The target is an anti-sigma factor antagonist from Nocardia.

Target sequence: MGYEGHSGCTADVIAVGGFVVVAAAGEVDSHTAPRLDAAVQQAVTRQPEQLIVDLSAVEFFDSSGMNVLVRALRQAGRVLVVAARPVRRVVEVTGLSTVFTLFDDIDAAVADAATHTNG

Starting binder: MSEREERATKLGIRLLRKVKKEIGGKFTEEDLEVVKKMRKEVRSMDEEEYEYQIKVLEDLLEDLEN

Co-folded model of the target and the binder:
């Protein structure tokens, strides 16, 4: 897309281990959060029991990004977030680590998702 | 408890209760433990980080309450 040529944020819907994953990178702020939100909204159209949002490559994350995650909680059964600093710090300080399940990497999130599918 | 700890705690509890209500959940003792951890983090934050994190909390609450 032409407007995505700016340095800022990328967000894509992919599948990892049979689970829906939104993979994002760069900076999430009020200008770029709509890109993350669009990917999340695409992902939730499949009505997943568990949505994985991989933010491990995100280098800036503010209230705009947090709003996208909170909105996802209304639309998916569980929201699993892969995060490093600074994302993990914002989630922890806001106290929302009890409503998102946090992971250090995508493999850990996928492993947890597999145990919660009653498979 | 310091003024910054009191402010962060009040905002954190309001936010967590609001989010939990919107997803059909309840405020639990696990949530209280997370607020206690946040309070410890705020106590050791420098002023620049404190102001940033408070602004994140305030912006989230404003968006969710409007």

Every structure and binding outcome described here is computed rather than measured.

## Trial 1: E30N and M45F

The binder's Glu30, on helix 2, rests against target Thr98, and its loop residue Met45 against target Val93. The binder with E30N and M45F is predicted to be weaker than the start, which remains the running best. Phe45 keeps the Val93 contact, but Asn30 only grazes Thr98 and binder Asp31 loses its packing there. That loosening may be the cost, though neither substitution is tested alone.

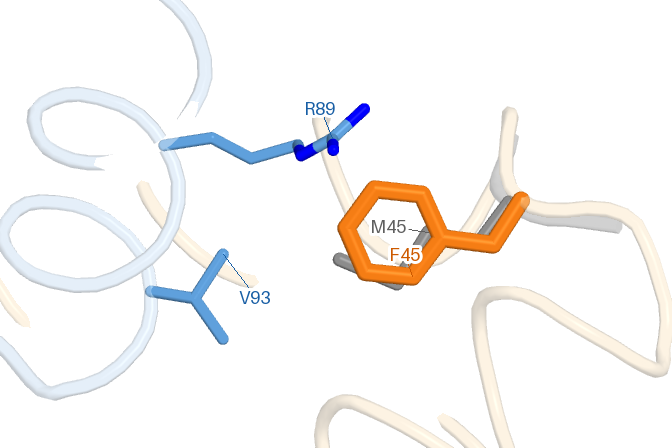
M45F beside target Arg89 and Val93, with the old side chain gray, the new one orange and target residues blue. Throughout, dashed lines are the polar contacts of just the one model drawn; the discussion ignores those that don't recur across predictions.

## Trial 2: E22Y and Y52F

Glu22, on helix 1, forms a salt bridge with target Arg74; Tyr52, on helix 3, lies against target Phe60 and hydrogen-bonds to the Phe61 backbone. E22Y with Y52F gives a better predicted binder, and both are carried forward. Tyr22 spreads across target Val70, Arg71 and Arg74, while Phe52 meets Phe60 and Asp62. Broader packing plausibly outweighs the lost polar interactions.

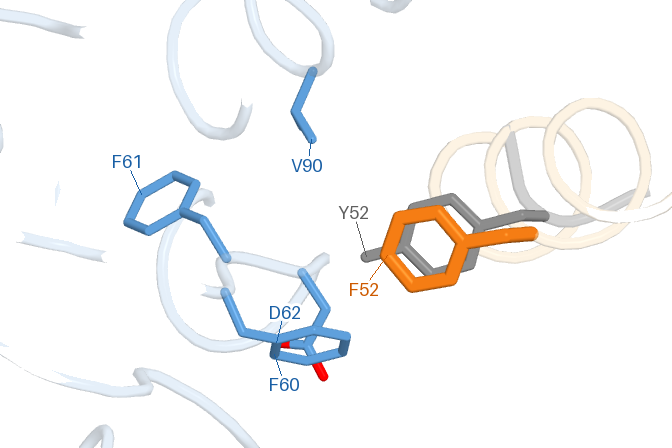
Y52F with target Phe60, Phe61, Asp62 and Val90.

## Trial 3: L16M and M38Y

The binder's Leu16 brushes target Gly95, Leu96, Thr98 and Val99 from helix 1, while Met38 covers Val93 through Gly95 from helix 2. Together, L16M and M38Y are neutral in the prediction and are dropped. Met16 settles against Gly95 and Leu96, and Tyr38 shifts to target Glu92 and Val93, so gains and losses may cancel.

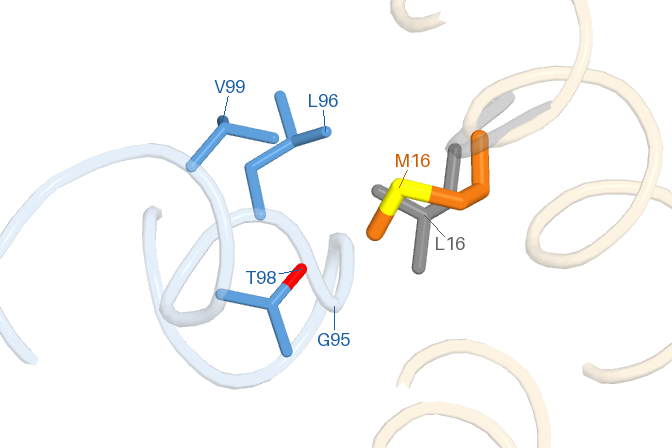
L16M with target Gly95, Leu96, Thr98 and Val99.

## Trial 4: G12I and L60R

Gly12, on helix 1, grazes target Thr94; Leu60, on helix 3, sits against target Ser63, Met66 and Asn67. Compared with the running best, the binder carrying G12I and L60R loses predicted affinity. Ile12 makes little contact. Arg60 hydrogen-bonds to Asn67 and reaches Val70 but leaves Ser63, and binder Glu41 loses its salt bridge to target Arg89. A charge may be ill suited beside Met66 and Val70.

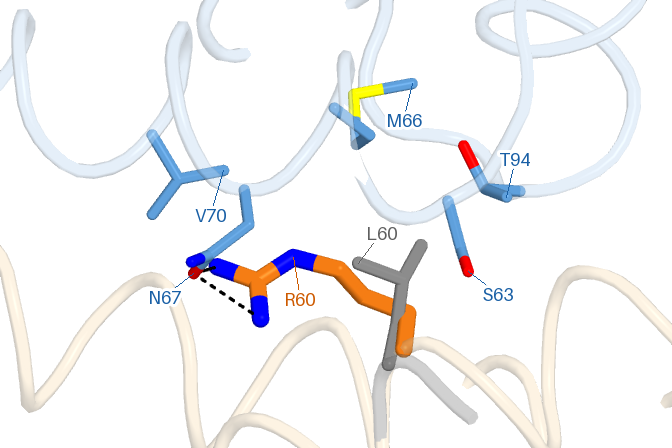
L60R with target Ser63, Met66, Asn67 and Val70.

## Trial 5: V56I

Val56, on helix 3, contacts target Asp62 and Ser63. For the V56I variant, binding is expected to persist unchanged, so valine stays. Ile56 additionally reaches target Val90, but binder Phe52 lets go of Asp62, perhaps an even trade.

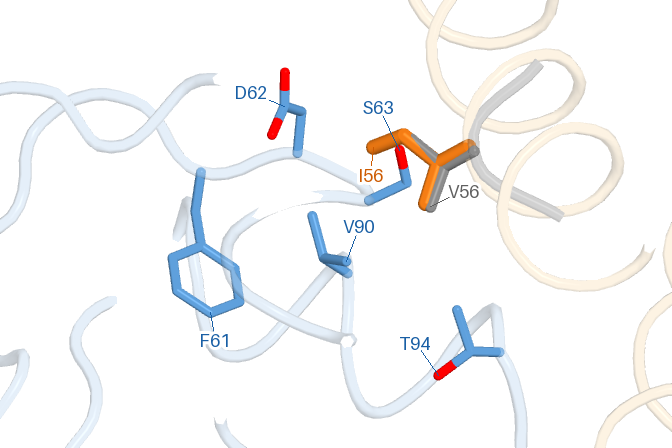
V56I with target Asp62, Ser63 and Val90.

## Trial 6: K20R

Lys20, on helix 1, leans on target Val99. The computed verdict on K20R is improved binding, and it joins the running best. Arg20 keeps Val99 and hydrogen-bonds to both the backbone and side chain of target Thr98, while binder Leu16 closes onto Gly95 and Leu96. The guanidinium's reach and multiple donors probably explain the gain, since the charge is unchanged.

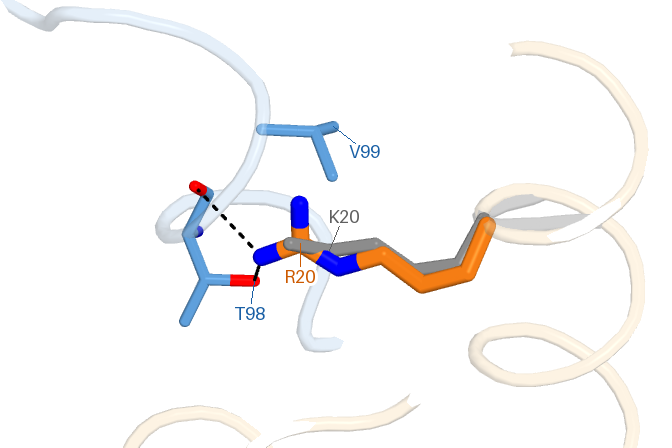
K20R with target Thr98 and Val99.

## Trial 7: D31G

Asp31 hydrogen-bonds to target Thr98 from helix 2. In the prediction, D31G severely hinders binding. Gly31 has no stable target contact, and binder Arg20 also loses its bond to the Thr98 backbone; new contacts around target Arg89 to Val93 do not compensate. Aspartate likely anchors a small polar network, and glycine may also loosen the helix.

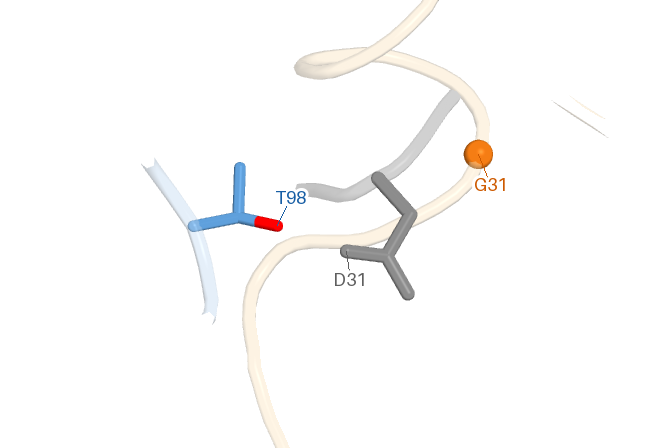
D31G with target Thr98.

## Trial 8: L32E and V56I

Leu32, on helix 2, makes no lasting target contact, while binder Val56 meets Asp62 and Ser63. Against the running best, L32E with V56I shows a loss of modelled affinity. Ile56 again reaches target Val90, and Glu32 stays off the interface. Since V56I alone is neutral in trial 5, suspicion falls on L32E, although the contacts offer no clear explanation.

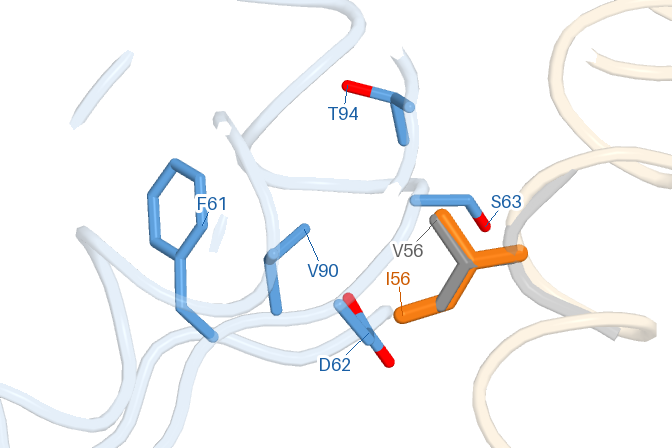
V56I with target Phe61, Asp62, Ser63 and Val90.

## Trial 9: G12L and E41M

The binder's Gly12 now has no regular partner, and Glu41, on helix 2, pairs with target Arg89. With G12L and E41M, predicted binding holds steady, and neither is kept. Leu12 reaches target Thr94, and Met41 lies along Arg89, Glu92 and Val93. This packing may make up for the missing salt bridge.

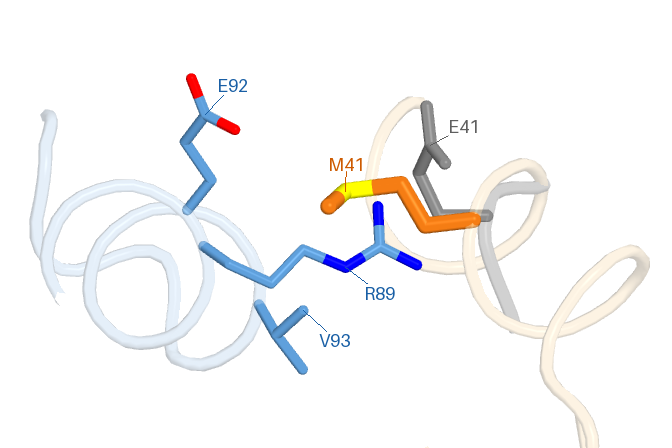
E41M with target Arg89, Glu92 and Val93.

## Trial 10: G12L

Here the binder's unengaged Gly12 changes alone. The verdict on G12L is unchanged predicted binding, so glycine stays. Leu12 gains target Thr94 as binder Leu15 loses Leu96, apparently one contact replacing another. By comparison, E41M seems to contribute little either way in trial 9.

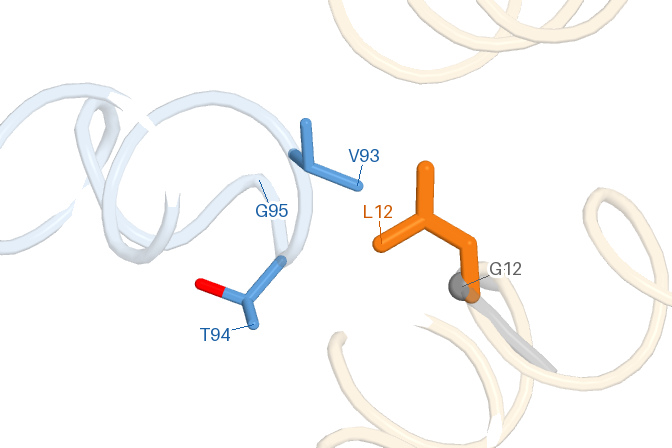
G12L with target Val93, Thr94 and Gly95.

## Trial 11: L15Y

Leu15, on helix 1, rests on target Leu96. The binder with L15Y is predicted to be weaker than the running best. Tyr15 adds target Thr94, but binder Val19 leaves Val99, and binder Met38 and Met45 both leave Val93. The larger ring probably disturbs the surrounding hydrophobic fit.

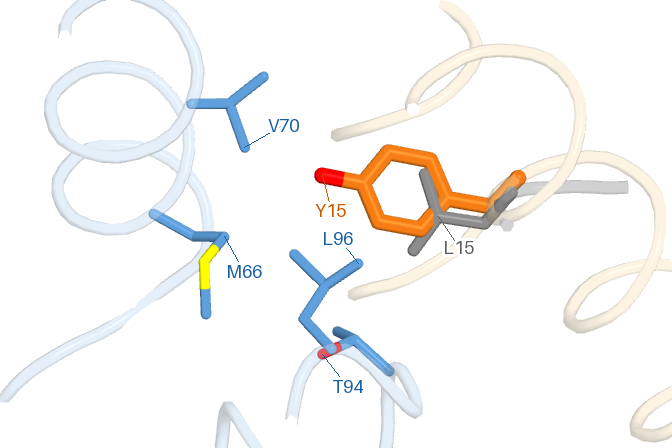
L15Y with target Met66, Val70, Thr94 and Leu96.

## Trial 12: L64I

Leu64, near the end of helix 3, just reaches target Val70. L64I brings no change in computed binding and is not retained. Ile64 sits more firmly on Val70, but the extra contact seems too small to matter.

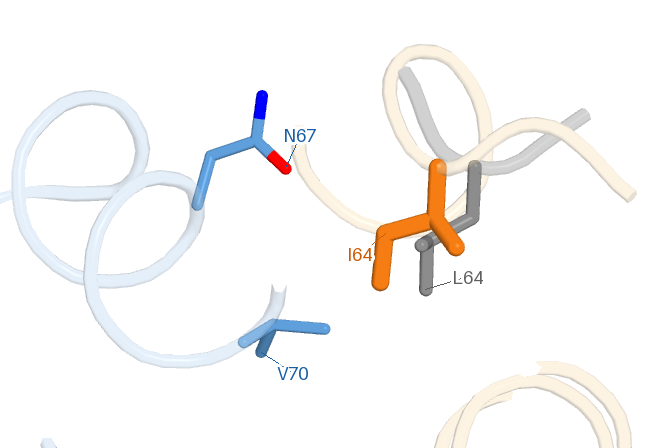
L64I with target Asn67 and Val70.

## Trial 13: V56A and D63N

On helix 3, Val56 contacts target Asp62 and Ser63, and Asp63 skims target Asn67. For this binder, V56A with D63N is predicted to be neutral, and the running best stands. Ala56 keeps only glancing contacts, while Asn63 moves against Asn67. Either the effects offset each other or both positions are tolerant.

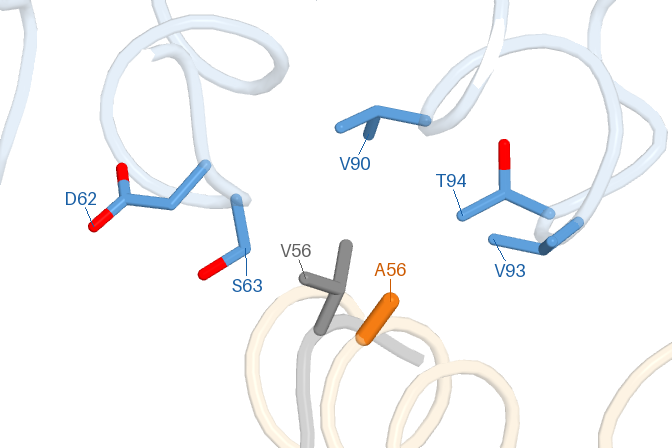
V56A with target Asp62, Ser63, Val93 and Thr94.

## Trial 14: Y22A and F52Y

The binder's Tyr22 covers target Val70, Arg71 and Arg74, and its Phe52 meets target Phe60 and Asp62. Relative to the running best, Y22A with F52Y shows a large loss of predicted affinity. Tyr52 recovers its bond to the target Phe61 backbone, but Ala22 merely brushes Arg74. Losing the ring at position 22 is the likelier cause, though the pair does not isolate it.

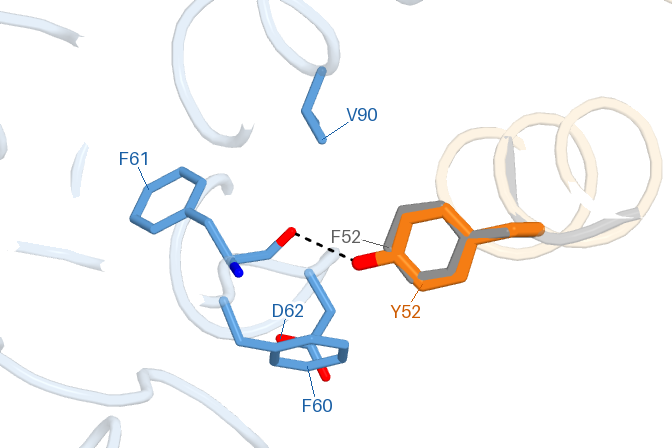
F52Y with target Phe60, Phe61, Asp62 and Val90.

## Trial 15: Y22A and I23Y

Tyr22 spans that same target patch, and its helix 1 neighbor Ile23 touches target Leu73. With Y22A and I23Y, binding is expected to deteriorate sharply. Ala22 loses touch with the target, Tyr23 takes up Val70, Leu73 and Arg74, and binder Leu16 and Arg20 lose packing. Two large losses sharing Y22A suggest that Tyr22 matters and that a ring next door cannot replace it.

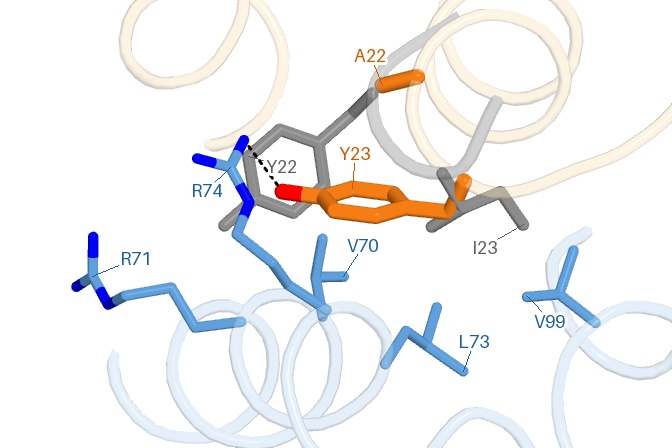
I23Y and Y22A with target Val70, Arg71, Leu73 and Arg74.

## Trial 16: E30K and M38W

On helix 2, Glu30 lies against target Thr98 and Met38 against target Val93. The modelled verdict on E30K with M38W is reduced binding. Lys30 hardly reaches Thr98, Trp38 finds no new partner, and binder Leu15 and Leu16 both lose Leu96. The indole may be too bulky, or, as trial 1 also hints, glutamate may suit position 30.

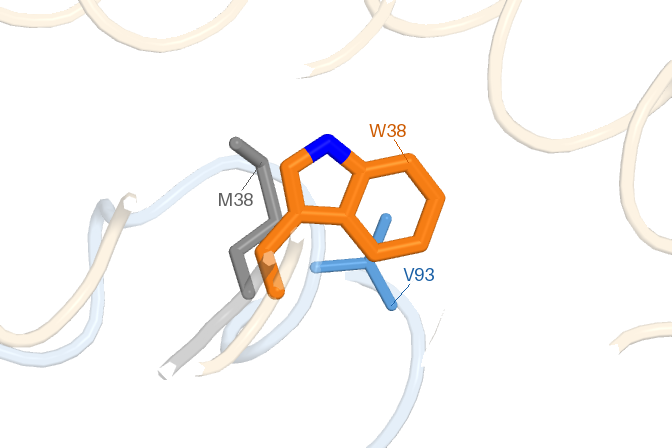
M38W with target Val93.

## Trial 17: V34A and L57I

Val34, on helix 2, contacts target Gly95 and Thr98; Leu57, on helix 3, contacts target Thr94. The binder with V34A and L57I is predicted to be stronger than the running best, and both are kept. Ala34 retains Gly95 and Ile57 retains Thr94. Binder Met38 shifts from Val93 to Thr94 and binder Asp59 gains a hydrogen bond to Ser63, although Arg20 loses its bond to the Thr98 side chain. The helices may seat better, but neither substitution can claim the credit alone.

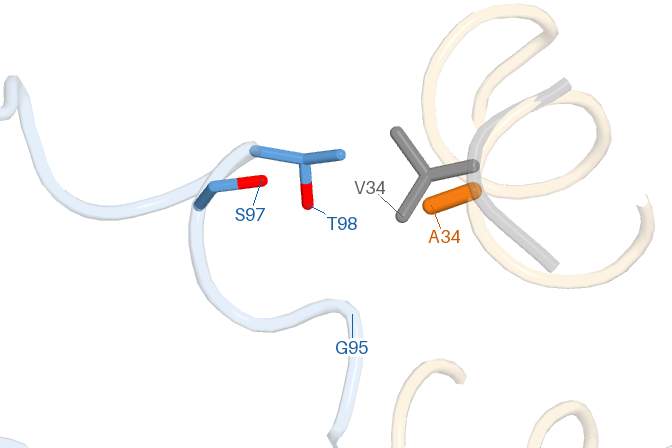
V34A with target Gly95, Ser97 and Thr98.

## The resulting design

The overall best carries K20R, E22Y, V34A, Y52F and L57I. It is predicted to bind far better than the start, with a confidently modelled interface.

Final binder: MSEREERATKLGIRLLRKVRKYIGGKFTEEDLEAVKKMRKEVRSMDEEEYEFQIKVIEDLLEDLEN

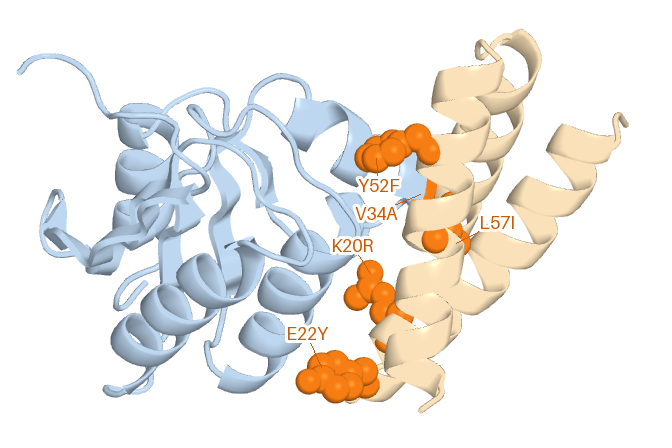
The final complex, with the target pale blue, the binder pale orange and side chains that differ from the start as orange spheres.

## What this target wants

The predictions favor tyrosine at binder position 22, lying across target Val70, Arg71 and Arg74, and hydrogen-bonding partners for target Thr98, supplied by Arg20 and Asp31. Modest nonpolar side chains (Leu16, Val19, Ala34, Met38, Met45 and Ile57) suit the target stretch from Val93 to Val99. Binder Phe52 covers target Phe60 and Asp62, and Leu60 fits against Ser63, Met66 and Asn67. Binder Glu41 and Glu49 pair with target Arg89, though the Glu41 bridge appears replaceable.

Extra contact alone, at binder positions 12, 56 or 64, brings no predicted gain. The predictions disfavor glycine at 31 and tyrosine at 15. With less certainty, because the substitutions come in pairs, they also argue against trimming Tyr22 to alanine, replacing Glu30, or introducing charge at 32 or 60.